# Design review: an antibody Fv against HypC/HupF

The starting design is an antibody Fv that sits across strands and loops of the bacterial hydrogenase assembly chaperone HypC/HupF, touching it with both chains. Nothing here is measured: structures and outcomes alike are computed predictions.

Target sequence: MCLAIPAKLIRVDEQMGTVDVDGIRRDVSLLLLQDAKIGDYLIVHAGFAIHSVDEAEALASLQLLRQMAALPEAQKP

Starting design: VH: QVQLVQSGAEVKKPGSSVKVSCKASGYTSTIQDISWVRQAPGQGLEYLGIIAIEYDKTYYNEKFKGRVTITADKSTSTAYMELSSLRSEDTAVYYCAREGGYDLFTLDLMEVWGQGTMVTVSS VL: DVVMTQSPLSLPVTLGQPASISCRSSQSVQFSEGKNYLYWFQQRPGQSPRRLIYEASNRSSGVPDRFSGSGSGTDFTLKISRVEAEDVGVYYCMQALHLPLTFGQGTKLEIK

This is the structural model for those sequences.
Amino acid sequence: MCLAIPAKLIRVDEQMGTVDVDGIRRDVSLLLLQDAKIGDYLIVHAGFAIHSVDEAEALASLQLLRQMAALPEAQKP
Amino acid sequence: QVQLVQSGAEVKKPGSSVKVSCKASGYTSTIQDISWVRQAPGQGLEYLGIIAIEYDKTYYNEKFKGRVTITADKSTSTAYMELSSLRSEDTAVYYCAREGGYDLFTLDLMEVWGQGTMVTVSS
Amino acid sequence: DVVMTQSPLSLPVTLGQPASISCRSSQSVQFSEGKNYLYWFQQRPGQSPRRLIYEASNRSSGVPDRFSGSGSGTDFTLKISRVEAEDVGVYYCMQALHLPLTFGQGTKLEIK
């Protein structure tokens, strides 16, 4: 199962974009989400941006992921 | 280990529609993203489109605009491609192919392929 | 549409010898200064295509290391370091940066 990680769109160049995931920059295809704009938080799947989420939801998801990474492996869900 | 199993060969008349199924089988039954590609007899490969099943997002090759519909049923791990208003030029083997899942930011297209479905369009 | 041109179209090779297939795109398939969205497939006689290489140079799982991909921008190469009998088939390149995704016309590899 692949956990969806919100990624902030920081650059758009044609059908491709650059997203920031907690300080790490990655390229993503905007083929399946062509109305995406800079500043949007995007759900990425297999190299595609799939949909946007609101900022509060994205930040809450990132906070949860950081908390899970701080736990010992046996206690993670 | 994952296999994509497609529905059997079909013979269709011009003007009708065909719906080809593509089901994941093997050790994992989870179906993710499915691309569709066709190959006319003795010819090369032509891309039709893709569905991201979990998010119900699709893209269709403009050449087939209005004639192709790609859908999926998560409960049966099955994707479908329907082509309408069939012409003799649509005679081809139709393949489904599953995207890879090595990581979130790799555009990992068409890692696993189905066996193909021959669709013959004739009067 | 981006045209993908393969060379040669027919490639007879002696068993155990290297083989090289060229793929040239009518437009760059490199995004910015980053990844090249170029893919290689093998289709053995009577079989479905099999992906060999993704993003220009990465081997798919289960693909022998005698296969390698290289290139950037508009010029790409698939190499087979030592051809085996099972390598007979048609090889296709594909680009996935520009819409629609397009394939090369194929290179038929045969053992002479």

Numbering runs sequentially along each chain. In CDR-H3, heavy-chain Leu104 forms backbone hydrogen bonds with target Ala46 and Gly47, while heavy-chain Phe105 rests against target Val21, Arg26 and Val44. Heavy-chain Ile50, Leu107 and Leu109 gather around target Phe48. Heavy-chain Tyr55 meets target Ile50 and His51, and heavy-chain Tyr59 meets target Leu31.

Light-chain Phe31, Tyr37 and Leu97 all lie against target Met16, and light-chain Leu99 reaches target Gln15 and Leu31. Each candidate is built on, and compared with, the template, meaning the best design so far.

## 1. Heavy-chain position 108

Heavy-chain p.Asp108Glu, in CDR-H3, has a neutral influence on predicted binding. The aspartate only grazes target Ala46, and the longer glutamate finds no steady partner, although heavy-chain Glu99 gains contact with target Phe48. Exchanging one acid for another at the margin of the interface probably matters little. The template stays.

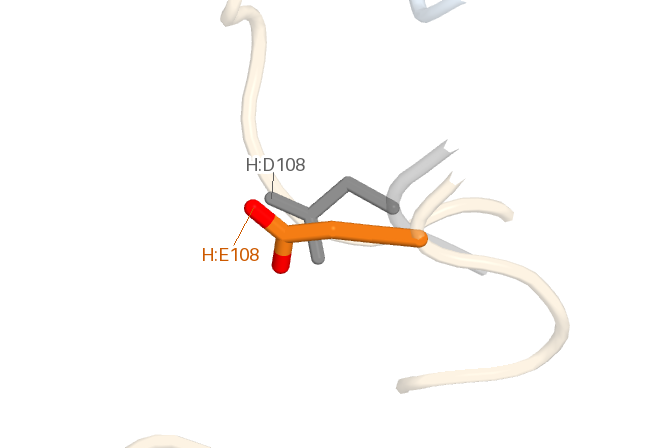
Heavy-chain p.Asp108Glu, with the old side chain gray and the new one orange; target residues, blue in close-ups, are too distant to appear here. In every panel, a dashed line is a polar contact in that particular model; a bond that most other predictions lack is treated as absent in the text.

## 2. Light-chain positions 97 and 99

Light-chain p.Leu97Asp with p.Leu99Phe, in CDR-L3: predicted to be on par with the template. Asp97 keeps only a trace of the leucine's contact with target Met16. Phe99 retains target Gln15 and Leu31 and adds a backbone hydrogen bond to Gln15, while light-chain Ser32 and Tyr37 gain hydrogen bonds to target Asp27. Losses and gains may cancel. Neither change is kept.

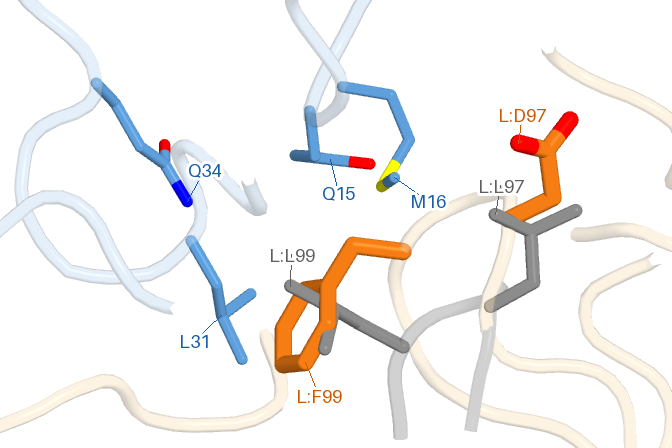
Light-chain p.Leu97Asp and p.Leu99Phe, with target Gln15, Met16, Leu31 and Gln34.

## 3. Heavy-chain position 106

The candidate with heavy-chain p.Thr106Val shows no computed change from the template. Threonine and valine are similar in shape, and both merely brush target Ala46 and Gly47, so the hydroxyl appears to contribute little at this CDR-H3 position. Threonine stays.

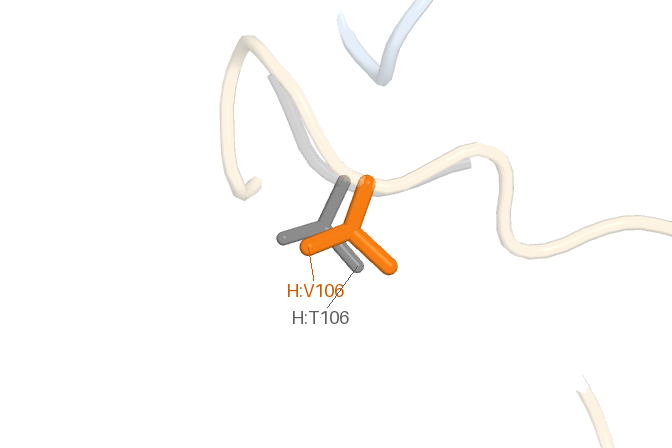
Heavy-chain p.Thr106Val, with no target residue near enough to draw.

## 4. Heavy-chain positions 31 and 109

The double mutant with heavy-chain p.Ile31Asp and p.Leu109Tyr looks like an improvement in the prediction. In CDR-H1, Ile31 has no steady partner, whereas Asp31 lies against target His45, a plausible neighbor for a small polar side chain. In CDR-H3, Tyr109 meets target Phe48, as the leucine does.

Elsewhere, heavy-chain Leu107 reaches target Met16, and light-chain Tyr37 settles against target Asp27 with a hydrogen bond. This candidate alone cannot divide the credit between its changes. Both enter the template.

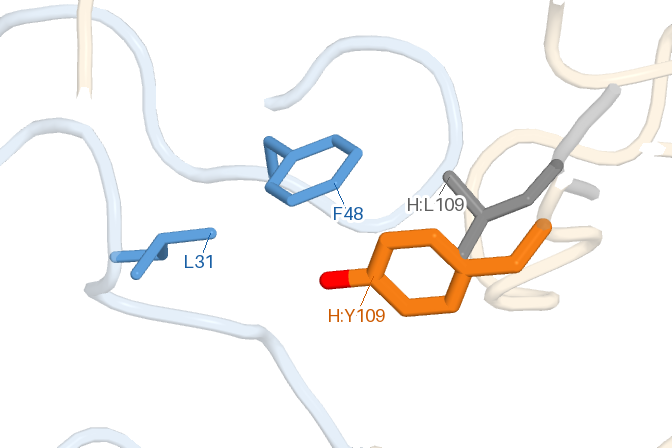
Heavy-chain p.Leu109Tyr, with target Leu31 and Phe48.

## 5. Light-chain position 97

The binder with light-chain p.Leu97Lys is a stronger predicted hit than the template. Lysine preserves the leucine's contact with target Met16 and its backbone hydrogen bond to target Gln15, and adds a salt bridge to target Asp13. Its hydrocarbon stem probably does the leucine's work while its charged tip reaches the acid.

Light-chain Ser32 trades a hydrogen bond to target Arg11 for bonds to Thr18 and Asp27, light-chain Phe31 gains target Arg11, and heavy-chain Phe105 loses target Val21. The change is carried forward.

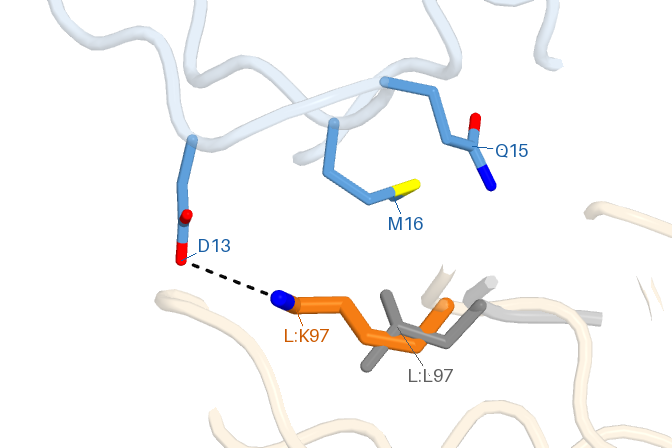
Light-chain p.Leu97Lys, with target Asp13, Gln15 and Met16.

## 6. Heavy-chain position 57

Heavy-chain p.Lys57Tyr, in CDR-H2, is predicted to disfavor binding. Tyrosine keeps the lysine's contact with target Leu32 and adds target Ile50, but target His45 loses its hydrogen bond with heavy-chain Asp33 and its contact with heavy-chain Tyr55. The bulky ring may fit only at its neighbors' expense. Lysine stays.

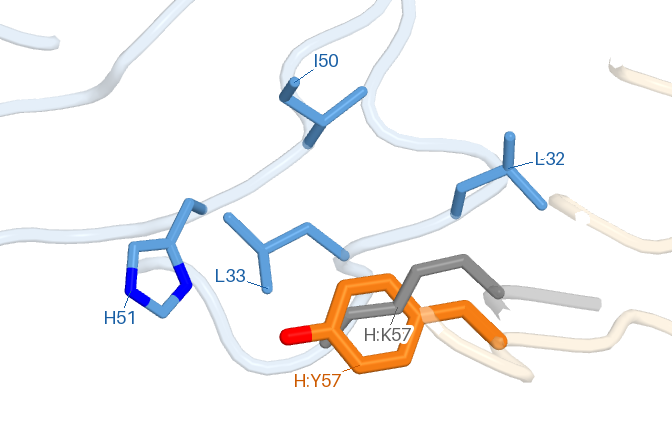
Heavy-chain p.Lys57Tyr, with target Leu32, Leu33, Ile50 and His51.

## 7. Heavy-chain position 59 and light-chain position 31

Heavy-chain p.Tyr59Met with light-chain p.Phe31Arg: expected to be a far poorer binder than the template. Beforehand, the tyrosine rests on target Leu31, and the phenylalanine spans target Arg11, Asp13, Met16, Gly17 and Asp27. The candidate cannot be placed reliably on the target, so its contacts are unknown. Losing an aromatic ring from each chain may be too much, but neither change can be blamed alone. Both are dropped.

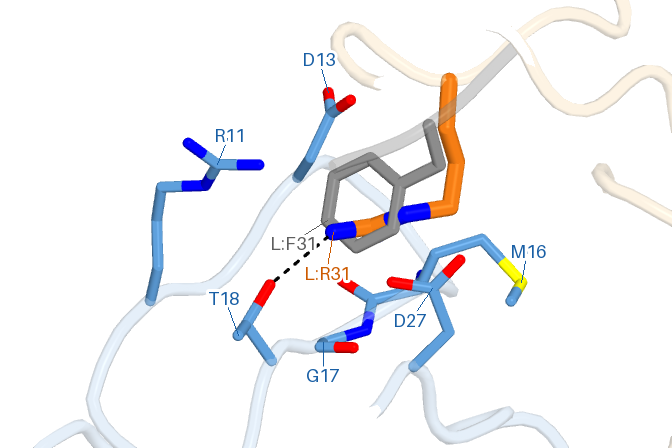
Light-chain p.Phe31Arg, with target Arg11, Asp13, Met16, Gly17, Thr18 and Asp27.

## 8. Heavy-chain positions 52 and 59

Heavy-chain p.Ala52Arg with p.Tyr59Thr registers as a large computed regression from the template. Ala52 only skims target Leu32, whereas Arg52 hydrogen-bonds to target His45. Thr59 still meets target Leu31 and also bonds to its backbone.

Heavy-chain Ile50 and Tyr109 gain target Leu32 and Leu31, respectively, but heavy-chain Asp31, Asp33 and Tyr55 all lose target His45. Arginine may displace them, and the missing tyrosine ring may add to the cost. Neither change is kept.

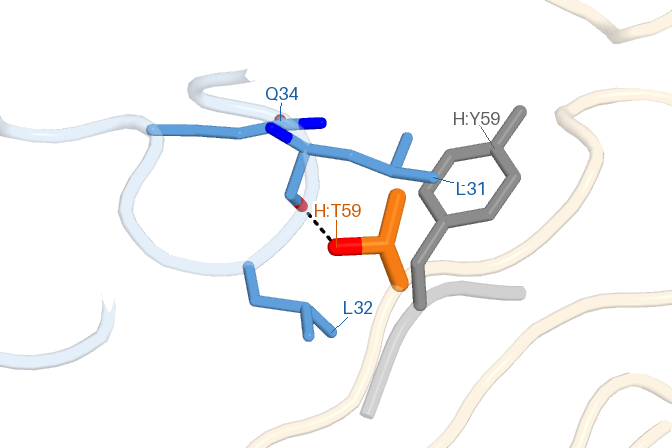
Heavy-chain p.Tyr59Thr, with target Leu31, Leu32 and Gln34.

## 9. Heavy-chain position 33

The heavy-chain p.Asp33Val mutant looks like a step forward in the model. This CDR-H1 position gives up a hydrogen bond to target His45 and lies against target Phe48 instead. A small nonpolar side chain probably suits that ring's surroundings better than a carboxylate, which is costly to shield from water.

Target His45 gains a hydrogen bond with the backbone of heavy-chain Asp31, heavy-chain Glu99 reaches target Phe48, and heavy-chain Leu104 gains a backbone bond with target Ala46. Light-chain Ser32 loses its bond to target Thr18, but like charges also separate: light-chain Glu33 from target Asp27, and light-chain Lys35 from target Arg26. This candidate becomes the template.

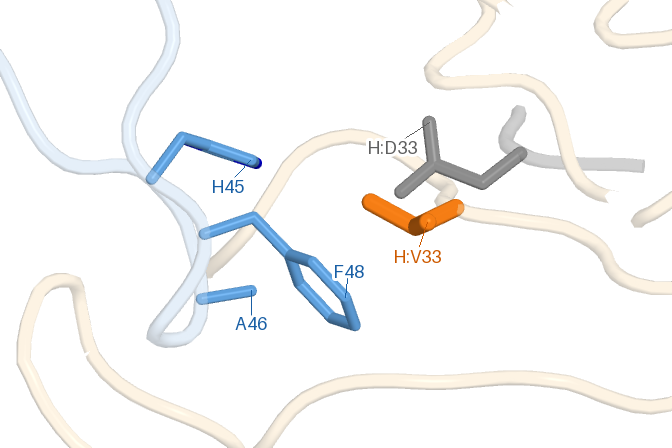
Heavy-chain p.Asp33Val, with target His45, Ala46 and Phe48.

## 10. Heavy-chain position 109

The binder with heavy-chain p.Tyr109Leu is a weaker predicted hit than the template. Tyrosine here only brushes target Met16, Ser29 and Phe48, while leucine sits against Phe48, so direct contacts do not explain the result. Despite gains elsewhere, heavy-chain Leu104 loses its backbone bond with target Ala46, and light-chain Tyr37 no longer rests on target Asp27. Tyrosine may support the surrounding loops, and it stays.

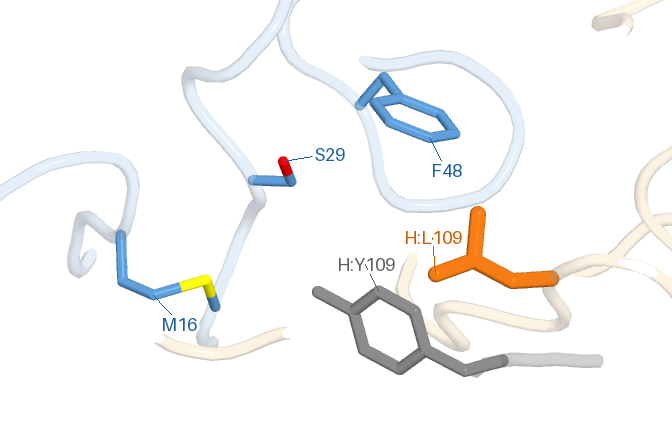
Heavy-chain p.Tyr109Leu, with target Met16, Ser29 and Phe48.

## 11. Heavy-chain position 59

Heavy-chain p.Tyr59Asn, in CDR-H2, disfavors modelled binding. Asparagine keeps contact with target Leu31 and adds a hydrogen bond to its backbone, while light-chain Ser32 regains target Thr18. These contacts do not account for the decline, though a broad ring may cover the leucine better than a small amide. The template is unchanged.

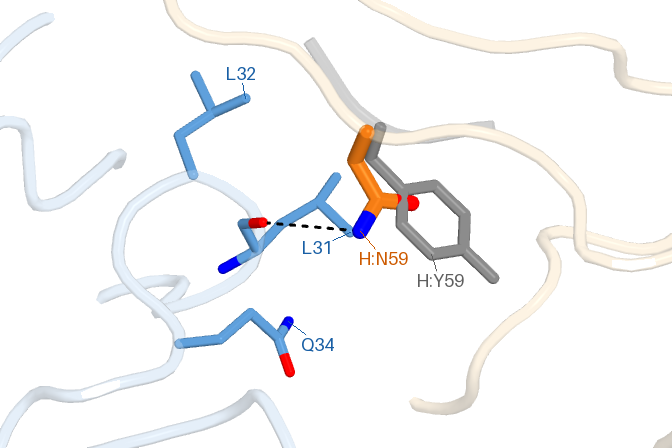
Heavy-chain p.Tyr59Asn, with target Leu31, Leu32 and Gln34.

## 12. Light-chain position 97

Light-chain p.Lys97Ala: predicted to be a poorer binder than the template. Alanine only grazes target Glu14, Gln15 and Met16, giving up the salt bridge to target Asp13, the backbone bond to Gln15 and close contact with Met16. Heavy-chain Leu104 also loses its bond with target Ala46. Both the reach and the charge of lysine probably help, and it stays.

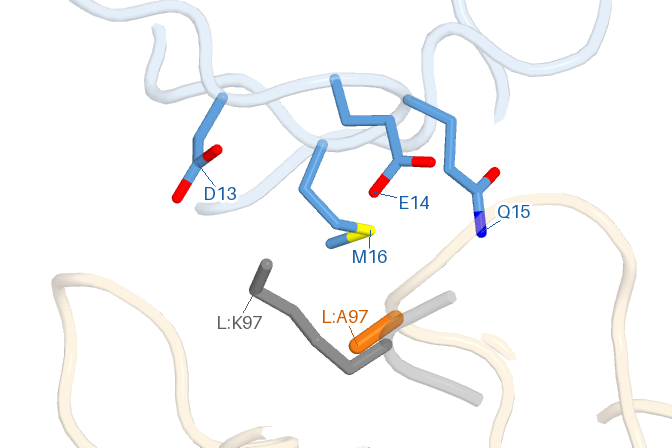
Light-chain p.Lys97Ala, with target Asp13, Glu14, Gln15 and Met16.

## 13. Light-chain position 37

The candidate with light-chain p.Tyr37Asp is a computed regression from the template. This CDR-L1 tyrosine lies against target Met16 and Asp27 and hydrogen-bonds to the latter, while aspartate scarcely reaches target Gln15 and Met16. Light-chain Phe31 also stops resting on target Arg11, Asp13 and Gly17, though its backbone gains a bond to Arg11. A short acid seems ill suited to a patch that is already acidic. The change is dropped.

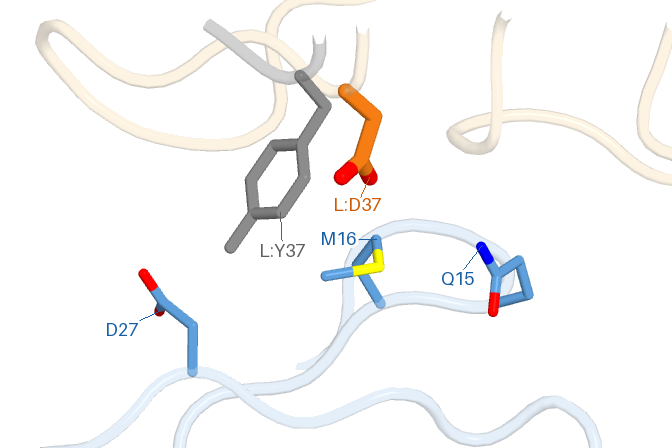
Light-chain p.Tyr37Asp, with target Gln15, Met16 and Asp27.

## 14. Heavy-chain position 59

The heavy-chain p.Tyr59Pro mutant looks like a large step backward in the prediction. Proline still meets target Leu31, and target Leu32 passes from heavy-chain Lys57 to heavy-chain Val33. Such modest shifts hardly explain the size of the drop. Besides removing the aromatic ring, proline may strain the CDR-H2 backbone. Tyrosine stays.

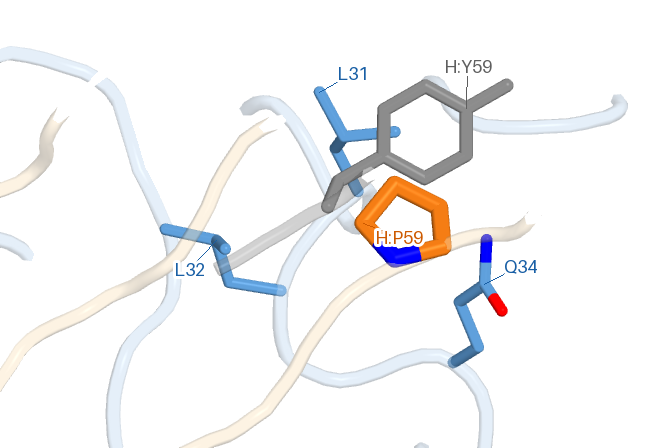
Heavy-chain p.Tyr59Pro, with target Leu31, Leu32 and Gln34.

## 15. Heavy-chain position 106 and light-chain position 31

The binder with heavy-chain p.Thr106Val and light-chain p.Phe31Trp is a weaker modelled hit than the template. Val106, like threonine, touches the target only lightly. Trp31 keeps the phenylalanine's partners and adds a hydrogen bond to the backbone of target Gly17, so the contacts offer no clear cause. Because the valine is neutral alone in candidate 3, suspicion falls on the larger ring, although that comparison uses an earlier template. Neither change is kept.

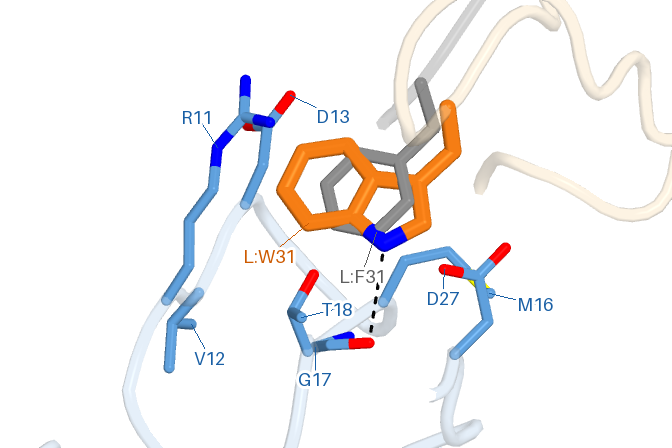
Light-chain p.Phe31Trp, with target residues including Arg11, Asp13, Met16, Gly17 and Asp27.

## 16. Heavy-chain position 109

Heavy-chain p.Tyr109Asp, in CDR-H3, is predicted to disfavor binding strongly. Aspartate lies against target Phe48, which tyrosine only brushes. Heavy-chain Val33 and Ile50 gain target Leu32, and heavy-chain Ala52 gains target Ile50, but heavy-chain Glu99 leaves target Phe48 and light-chain Tyr37 stops resting on target Asp27. Placing a charge in nonpolar surroundings probably compounds the loss of the ring, which would explain a steeper drop than with leucine. The template stays.

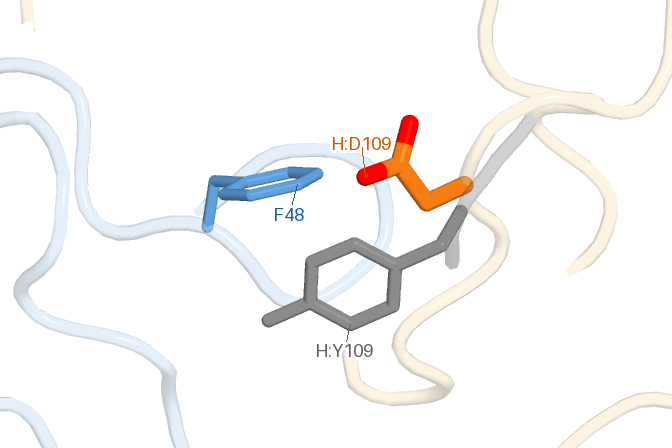
Heavy-chain p.Tyr109Asp, with target Phe48 and the old binder laid onto the new pose.

## The best design

Candidate 9 is the best overall, carrying heavy-chain p.Ile31Asp, p.Asp33Val and p.Leu109Tyr with light-chain p.Leu97Lys. It is predicted to be far better than the starting design, and its interface is modelled with moderate confidence.

Final design: VH: QVQLVQSGAEVKKPGSSVKVSCKASGYTSTDQVISWVRQAPGQGLEYLGIIAIEYDKTYYNEKFKGRVTITADKSTSTAYMELSSLRSEDTAVYYCAREGGYDLFTLDYMEVWGQGTMVTVSS VL: DVVMTQSPLSLPVTLGQPASISCRSSQSVQFSEGKNYLYWFQQRPGQSPRRLIYEASNRSSGVPDRFSGSGSGTDFTLKISRVEAEDVGVYYCMQAKHLPLTFGQGTKLEIK

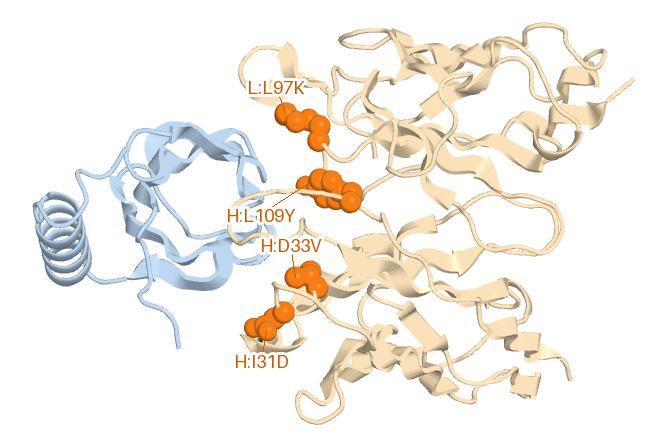
The whole final complex, with the target pale blue, the binder pale orange and side chains that differ from the start as orange spheres.

## What this target wants

Around target Phe48, the predictions favor nonpolar company from heavy-chain Val33, Ile50 and Leu107, with tyrosine preferred at heavy-chain 109. Heavy-chain Asp31 and Tyr55 hold target His45, though the aspartate's own contribution is never isolated. Target Leu31 and Leu32 are best served by heavy-chain Tyr59 and Lys57. The backbone of heavy-chain Leu104 and the ring of heavy-chain Phe105 also carry the interface, but neither position is varied.

Around target Met16, the predictions favor side chains that combine nonpolar surface with a match for nearby acids: light-chain Lys97 for target Asp13 and light-chain Tyr37 for target Asp27, with light-chain Phe31 spread across the patch.

They disfavor aspartate at heavy-chain 109 or light-chain 37, alanine at light-chain 97, tyrosine at heavy-chain 57, and asparagine or especially proline at heavy-chain 59. Arginine at heavy-chain 52 and replacements of light-chain Phe31 are suspect, though seen only in paired changes. An added hydrogen bond is a poor guide by itself, particularly when it costs an aromatic ring or the existing contacts with target His45.